The starting design is a 120-residue nanobody that uses all three of its CDR loops to meet a Pocillopora protein containing a beta/gamma crystallin "Greek key" domain. Residues are numbered sequentially along each chain, not by an antibody scheme. All structures here are modeled, so every effect on binding is a prediction rather than a measurement.

Target: MPRALLNCGTSMADLAVSLHQEEEYQPPNGQLVKDDTPDLAAINLPIGARSIKVGRAAGGWKVFSKVNYQGNTGTVEQGKNYPNPKEMGLERDQAVMSLKRHGS

Starting binder: QVQLQESGGGLVQPGGSLRLSCTASESISGIGLMGWYRQISGKERELVARIITGNGNTDYSDSVKGRFTITRDNTKNTVYLQMNSLKRGDTAVYYCNADQVSDGRFSRIWGQGTQVTVSS

In silico complex, binder last:
């Protein structure tokens, strides 16, 4: 959705997933994505995300421990924050390497 | 697991230069992120410089911008930190770091550290 179609009171972060390299949402400036993302390295996250915040209007997502929607998977819900991979349904020593919306 | 071997530390006067090297035991193009952290006595380890080994993109802490340069040589599996215009406040143990996701698993790997001392 183009930025011009956002209505009042909805920020870009509300529509997106914020990807954080470290656990506990560090660094605090997460990388925002709004679309299916098959390879986090292509958006300057070469070792993926170990915590995420799901915007309150971002919908639900599947997260994957490998690129191209491969590996272990977890399901994350809009409006929730996930401080480590285990909370997302992955193993604690994994990272999100790809993610896509539910039903994609 | 990748192993990191550091070299190049030492004693230098203020205003001087040193070059640190960090050689990985496997191809650095497959590692993801490499870089340098430092630990000033009595403080937590802090980022100095990082490089994305696949595309060469770099990031620097504000305290070293314009003075330090991180580079890579994929053919030698080595990352370099050129440190110019050194100050007494740069005195620290410098650690090479590699962050890697392999077979879906994250690992953070550290070298043993090399002392840099800036003193007259």
């Amino acid at each position: 959705m183009p930025r011009a179609l956002l209505n009042c009171g909805t920020s870009m972060a509300d529509l997106a997933v914020s990807l954080h390299q470290e656990e506990e949402y560090q660094p605090p400036n997460g990388q925002l994505v709004k679309d299916d993302t098959p390879d986090l390295a292509a958006i300057n996250l070469p070792i993926g995300a170990r915590s995420i915040k799901v915007g309150r209007a971002a919908g639900g997502w599947k997260v994957f421990s490998k690129v191209n929607y491969q590996g272990n998977t977890g399901t994350v819900e809009q409006g929730k924050n996930y401080p480590n991979p285990k909370e997302m349904g992955l193993e604690r020593d994994q990272a999100v390497m790809s993610l896509k919306r539910h039903g994609s | 697991q990748v192993q990191l071997q550091e070299s190049g530390g030492g004693l230098v006067q203020p205003g001087g230069s040193l070059r640190l090297s960090c050689t990985a035991s496997e191809s650095i193009s497959g590692i993801g992120l490499m870089g340098w952290y430092r630990q000033i006595s009595g403080k937590e380890r802090e980022l100095v410089a990082r490089i994305i080994t696949g595309n060469g993109n770099t990031d620097y802490s504000d305290s070293v911008k314009g003075r330090f340069t991180i580079t890579r040589d994929n053919t030698k599996n080595t990352v370099y930190l050129q440190m110019n215009s050194l100050k007494r406040g740069d005195t620290a143990v410098y650690y090479c770091n590699a962050d890697q996701v392999s077979d879906g698993r994250f690992s953070r790997i550290w070298g043993q550290g090399t002392q840099v001392t800036v003193s007259s």

The binder's Leu33 (CDR1), Asp99 and Val101 (both CDR3) gather around target Ile47, with Val101 also reaching Met97. In CDR2, Ile52 rests against target Asn44 and Pro46, and Asn57 hydrogen-bonds to Asn44.

Further along CDR3, Phe106 lies against target Arg50 and forms a backbone-to-backbone hydrogen bond with target Asp93. Salt bridges join the binder's Asp103 to Lys66, its Arg105 to Glu91 and Asp93, and its Arg108 to Glu22. Binder Asp99 also sits near Glu22, a like charge.

Each variant is compared with the parent, the best design up to that point.

## Variant 1: L33T, G104L

The predicted grip of the L33T, G104L variant on the target loosens sharply. No reliable pose emerges, so we can reason only from the parent's contacts. Threonine is shorter and more polar than Leu33 and may cover target Ile47 poorly. Gly104 skims target Ser65, Lys66, Asp93 and Gln94, where leucine could crowd the CDR3 loop.

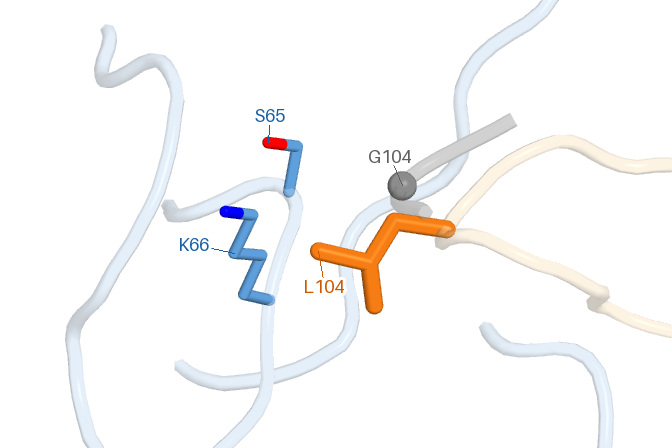
G104L near target Ser65 and Lys66, with the old side chain gray, the new one orange and target residues blue, as in every close-up. Here and below, any dashes link polar atoms that lie close in one sampled model; a bond that most other predictions lack is treated as absent in the text.

## Variant 2: N57I, Q100W

Introducing N57I and Q100W increases the binder's predicted affinity. Position 57 gives up its hydrogen bond to target Asn44 and now only brushes that residue. Trp100, like the glutamine before it, merely grazes target Ile47. These contacts do not explain the gain, and neither mutation can be credited alone. Both are carried forward.

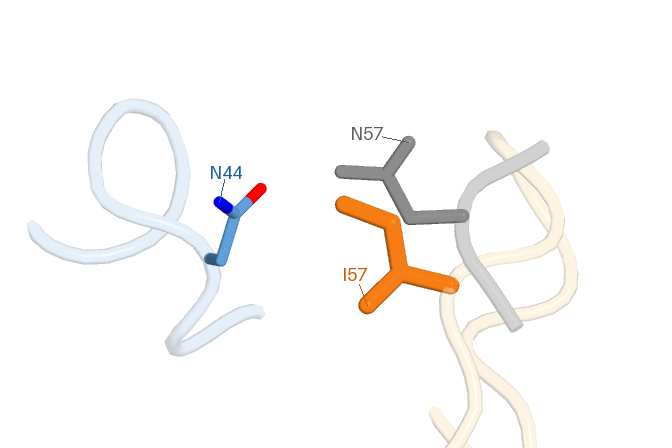
N57I beside target Asn44.

## Variant 3: L33A, F106Y, R108P

Should the binder carry L33A, F106Y and R108P, its affinity is expected to fall steeply. The variant has no dependable placement on the target. Alanine removes most of the side chain that meets target Ile47, and proline cannot replace Arg108's salt bridge to Glu22. Tyrosine adds a hydroxyl to a ring that, in the parent, lies against target Ile47 and Arg50. Any of these could contribute.

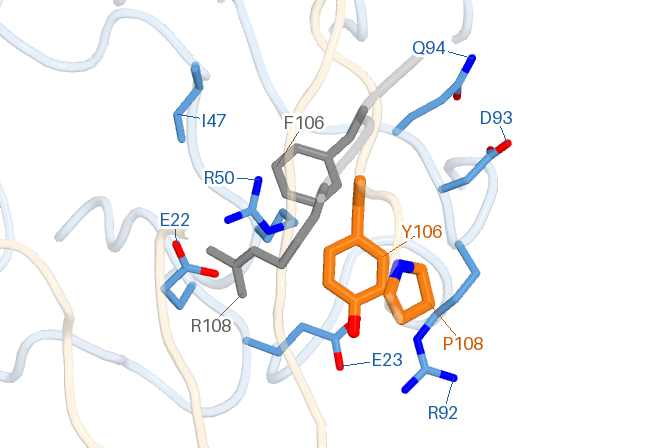
F106Y and R108P, with target residues including Glu22, Ile47, Arg50 and Asp93.

## Variant 4: I52F, D99E, R105L

With I52F, D99E and R105L, the modeled grip loosens greatly, and the binding geometry becomes uncertain. Phenylalanine may be too bulky for Ile52's place against target Asn44 and Pro46. Glu99 keeps a negative charge near target Glu22, while Leu105 cannot form the parent's salt bridges to Glu91 and Asp93.

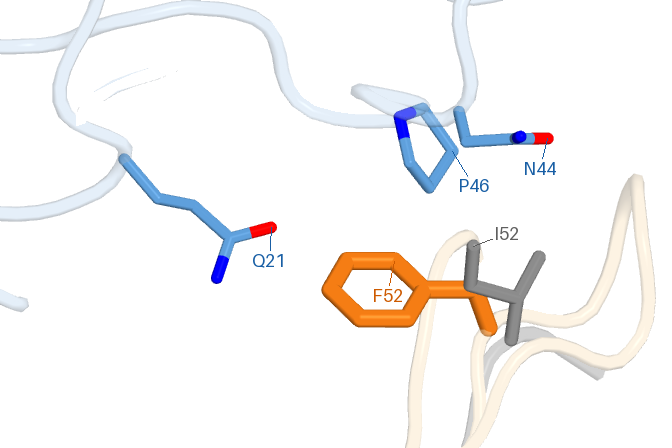
I52F laid onto the parent's pose, near target Gln21, Asn44 and Pro46.

## Variant 5: D99W, V101A, G104R

Introducing D99W, V101A and G104R greatly decreases predicted affinity, leaving no trustworthy pose. Tryptophan removes the acid near target Glu22 but brings a large, rigid ring to Ile47. Alanine shortens Val101, which spans target Ile47 and Met97, and arginine replaces the flexible Gly104 near target Lys66. Crowding, lost nonpolar contact and charge repulsion are all plausible.

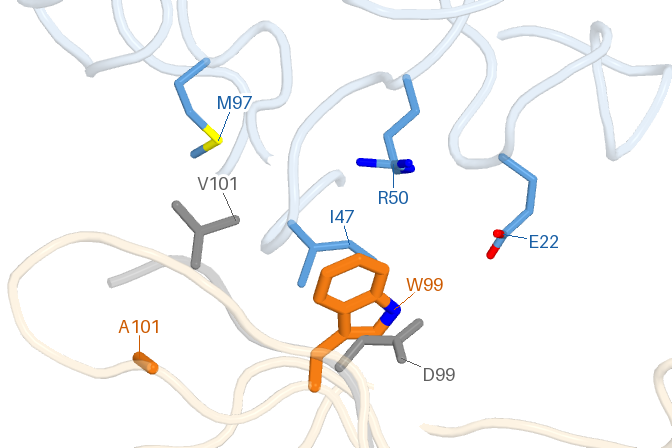
D99W and V101A laid onto the parent's pose, with target Glu22, Ile47, Arg50 and Met97.

## Variant 6: G32Y, G104Q, R108Q

Should the binder carry G32Y, G104Q and R108Q, its computed affinity drops a long way. Its position on the target is unresolved. Tyrosine adds a ring where CDR1's Gly32 passes just by target Pro46 and Ile47, and Gln108 lacks the charge that pairs with Glu22. Leucine, arginine and glutamine at 104 have now all accompanied large predicted losses, which suggests, without proving, that this loop needs glycine.

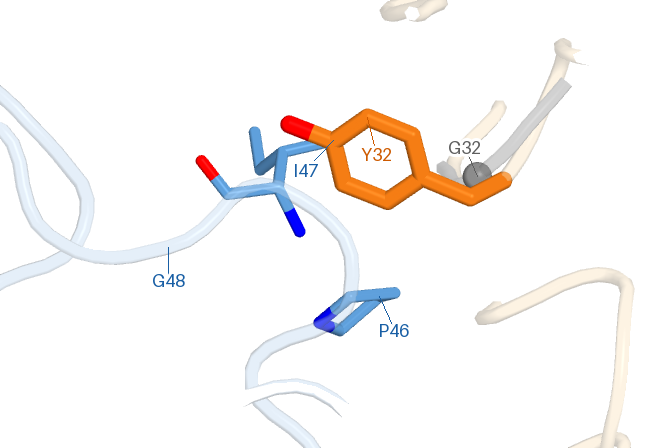
G32Y laid onto the parent's pose, beside target Pro46, Ile47 and Gly48.

## Variant 7: I52H, F106D

The I52H, F106D variant is predicted to grip far more loosely, and no convincing complex forms in the model. Both mutations make a nonpolar contact polar. Histidine replaces the isoleucine against target Asn44 and Pro46. Asp106 could in principle pair with target Arg50, but it gives up the ring that covers Ile47 and brings a negative charge near Asp93.

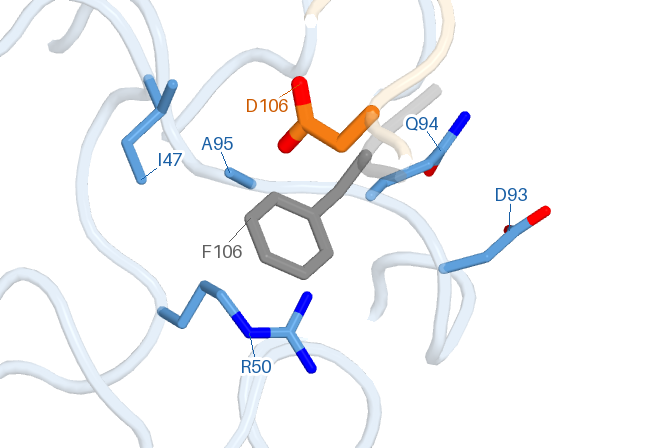
F106D laid onto the parent's pose, with target residues including Ile47, Arg50 and Asp93.

## Variant 8: R50S, T53I, S102R

Introducing R50S, T53I and S102R raises the computed affinity. The binder's own Arg50, in CDR2, forms a salt bridge with target Glu22 in the parent, whereas Ser50 makes no lasting contact. Positions 53 and 102 have no consistent target partner before or after.

Elsewhere, binder Asp103 loses its bridge to Lys66, Arg105 loses its bridge to Glu91, and Arg108 comes near the like-charged target Arg50. The contacts do not account for the improvement, but they show that a design can shed salt bridges and still fare better. This variant becomes the parent.

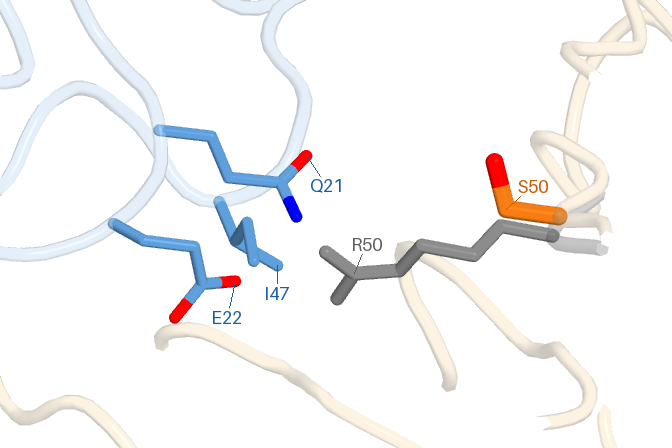
The binder's R50S, with target Gln21, Glu22 and Ile47.

## Variant 9: R105H, F106Q

Should the binder carry R105H and F106Q, its affinity is predicted to fall. His105 trades the salt bridge to target Asp93 for a hydrogen bond and lies against Asp93 and Gln94. Gln106 keeps the backbone bond to Asp93 but replaces the ring's packing with hydrogen bonds to target Arg50 and the Ile47 backbone. Binder Asp103 regains its bridge to Lys66.

One reading is that the new polar bonds, which must compete with water, do not repay the lost nonpolar contact.

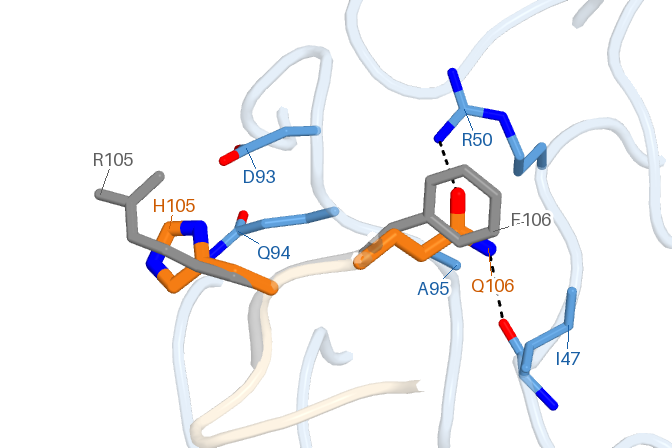
F106Q and R105H, with target residues including Ile47, Arg50, Asp93 and Gln94.

## Variant 10: I57M, D103R, F106L

The modeled grip of the I57M, D103R, F106L variant neither tightens nor loosens appreciably. Met57 settles more fully against target Asn44, and position 103 only grazes Lys66 with either charge. Leu106 preserves the packing against target Ile47 and Arg50 and the backbone bond to Asp93. An aromatic ring therefore seems dispensable at 106, though the other mutations could mask a cost. The parent is retained.

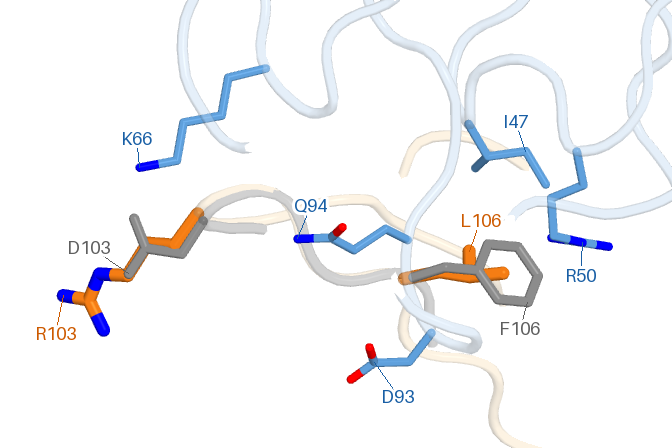
F106L and D103R, with target residues including Ile47, Arg50, Lys66 and Asp93.

## Variant 11: G54A, I57S, W100R

Introducing G54A, I57S and W100R lowers predicted affinity. Position 54 still has no stable partner, while Ser57 and Arg100 touch target Asn44 and Ile47 as lightly as their predecessors do. The contacts leave the loss unexplained. Together with variant 2, it hints that hydrophobic side chains suit 57, 100 or both.

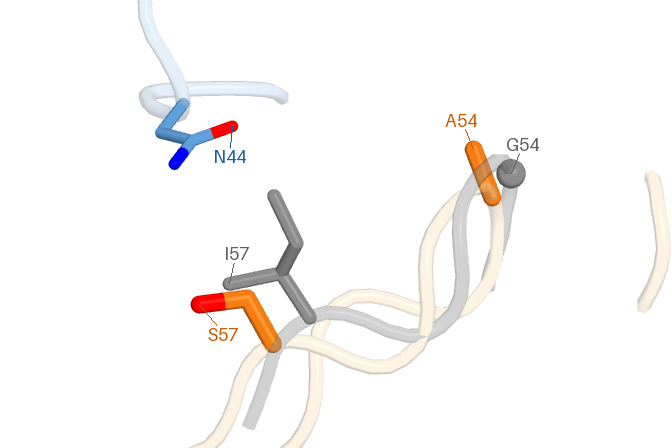
I57S and G54A, with target Asn44.

## Variant 12: D103G, R108F

Should the binder carry D103G and R108F, its affinity is expected to fall sharply, with no well-defined pose. Phenylalanine removes the like charge near target Arg50 but also the salt bridge to Glu22. Since Asp103 hardly contacts target Lys66 in the parent, the lost bridge is the likelier cause, although glycine could also make CDR3 too flexible.

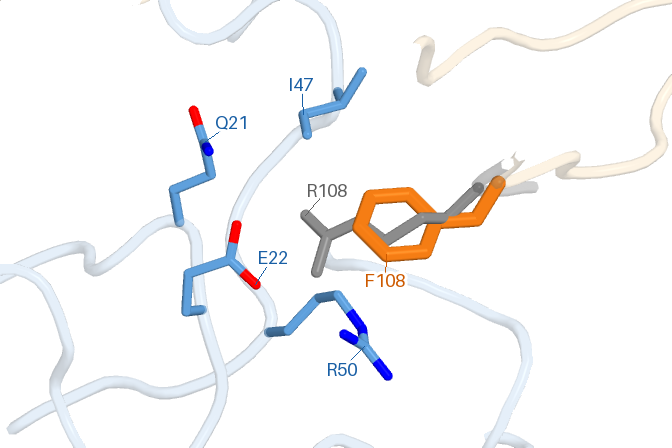
R108F laid onto the parent's pose, with target Gln21, Glu22, Ile47 and Arg50.

## Variant 13: G32S, L33I, I52N

With G32S, L33I and I52N, the predicted grip loosens. CDR1 actually gains contact, as Ser32 meets target Pro46 and Ile33 reaches both Pro46 and Ile47. Binder Asp103 also bridges to Lys66 again. In CDR2, however, Asn52 keeps Pro46 but loses Asn44, and the parent's hydrogen bond from Asn55 to Asn44 disappears. A weaker hold on target Asn44 may outweigh the gains.

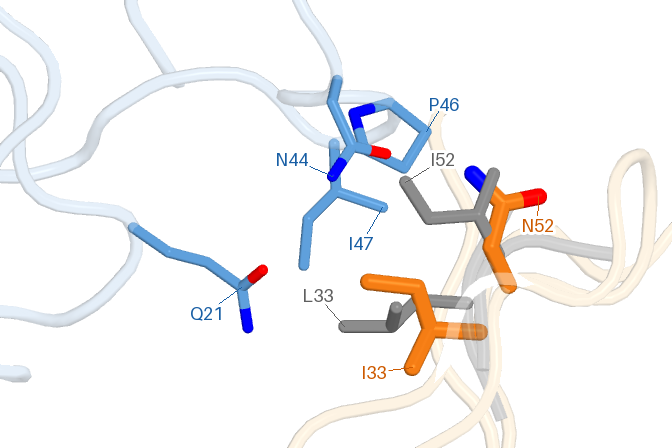
L33I and I52N, with target Gln21, Asn44, Pro46 and Ile47.

## Variant 14: I52K, F106M, R108K

Introducing I52K, F106M and R108K greatly reduces the modeled affinity, and the binder cannot be placed with any certainty. Lys52 brings a charge to the contact with target Asn44 and Pro46. The other mutations look milder: Met106 stays nonpolar beside target Ile47, and Lys108 stays positive, though it lacks arginine's forked group for pairing with Glu22. Their separate effects are unknown.

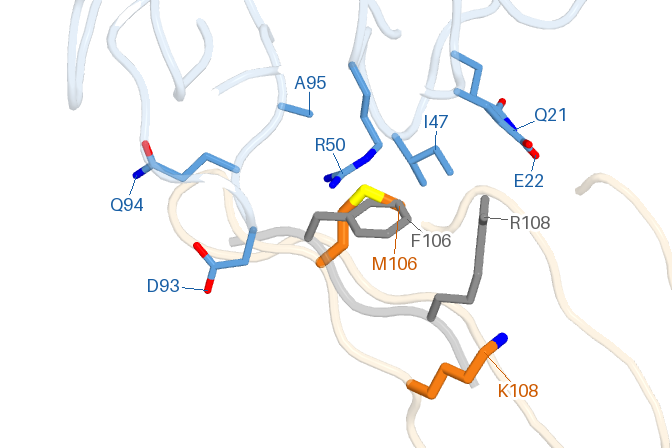
F106M and R108K, with target residues including Glu22, Ile47, Arg50 and Asp93.

## Variant 15: L33P, D99E

Should the binder carry L33P and D99E, its predicted affinity falls steeply. No credible pose results. Proline restricts the CDR1 backbone and removes leucine's reach toward target Ile47. Glutamate, as in variant 4, keeps the negative charge at 99 and may push it closer to target Glu22.

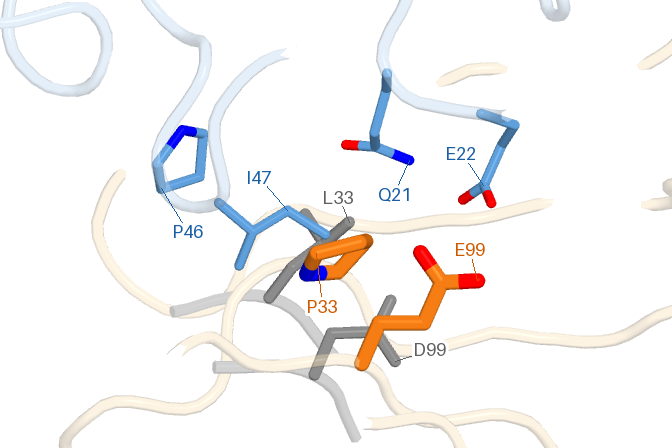
D99E and L33P, with target Gln21, Glu22, Pro46 and Ile47.

## Variant 16: G54R, D99M, R105K

The predicted grip of the G54R, D99M, R105K variant tightens greatly. Met99 keeps the contact with target Ile47 without placing an acid beside Glu22. Arg54 lightly touches target Ala41, and Lys105 rests against Asp93 without the former salt bridge. The binder's framework also engages: Tyr37 hydrogen-bonds to Glu22, and Leu47 meets target Pro27. Binder Arg108 no longer sits close to target Arg50.

Relief of the repulsion at Glu22 is an appealing explanation, though D99M is not tested alone. Tryptophan also removes that charge in variant 5, so methionine's slim, flexible shape may matter too. All three mutations are carried forward.

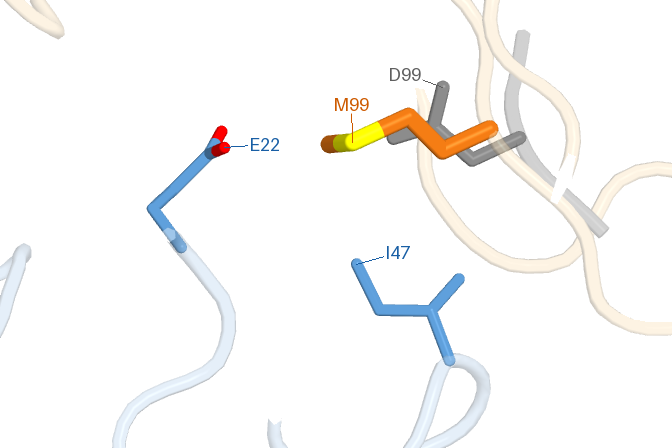
D99M beside target Glu22 and Ile47.

## Variant 17: I52M, R54K, N55D

Introducing I52M, R54K and N55D decreases the computed affinity. Met52 still lies against target Asn44 and Pro46, but Lys54 loses the light touch on Ala41, and Asp55 no longer hydrogen-bonds to Asn44. Binder Leu47 also loses target Pro27. Aspartate lacks asparagine's side-chain hydrogen bond donor, which may explain part of the decline.

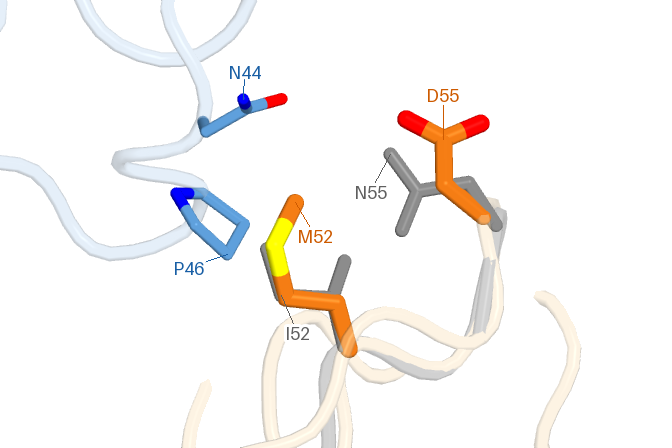
I52M and N55D, with target Asn44 and Pro46.

## The resulting design

The best design is variant 16, which carries R50S, T53I, G54R, N57I, D99M, Q100W, S102R and R105K. Its interface is modeled with confidence, and it is predicted to bind far better than the starting design.

Final binder: QVQLQESGGGLVQPGGSLRLSCTASESISGIGLMGWYRQISGKERELVASIIIRNGITDYSDSVKGRFTITRDNTKNTVYLQMNSLKRGDTAVYYCNAMWVRDGKFSRIWGQGTQVTVSS

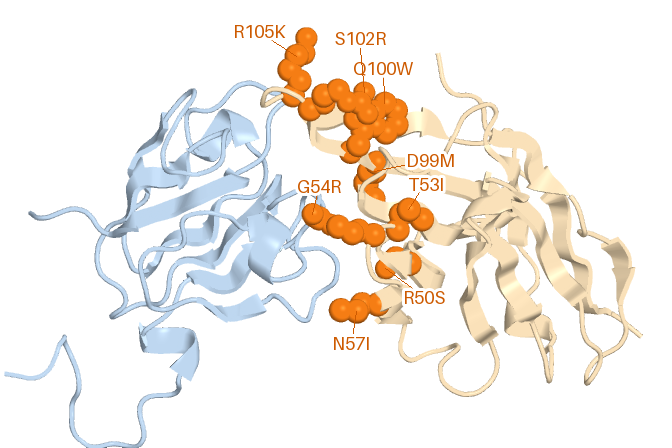
The whole final complex, with the target pale blue, the binder pale orange and the side chains that differ from the start as orange spheres.

## What this target wants

Because mutations always come in groups here, preferences at single positions are inferences. The predictions favor nonpolar side chains around target Ile47, supplied by the binder's Leu33, Met99, Val101 and Phe106. Phe106 also meets target Arg50 and Gln94 and bonds to the Asp93 backbone, and leucine appears an acceptable substitute.

At target Glu22, they favor a salt bridge from binder Arg108, a hydrogen bond from Tyr37 and no acid at 99. Every variant that replaces Arg108, even with lysine, fares far worse. In CDR2 they favor Ile52 against target Asn44 and Pro46, with Asn55 hydrogen-bonding to Asn44. Binder Leu47 against Pro27 and Lys105 against Asp93 complete the interface, while the salt bridges from 50, 103 and 105 appear expendable.

The predictions argue against shrinking Leu33 or Val101, placing polar or bulky residues at 52, making 106 polar, and adding a side chain to Gly104.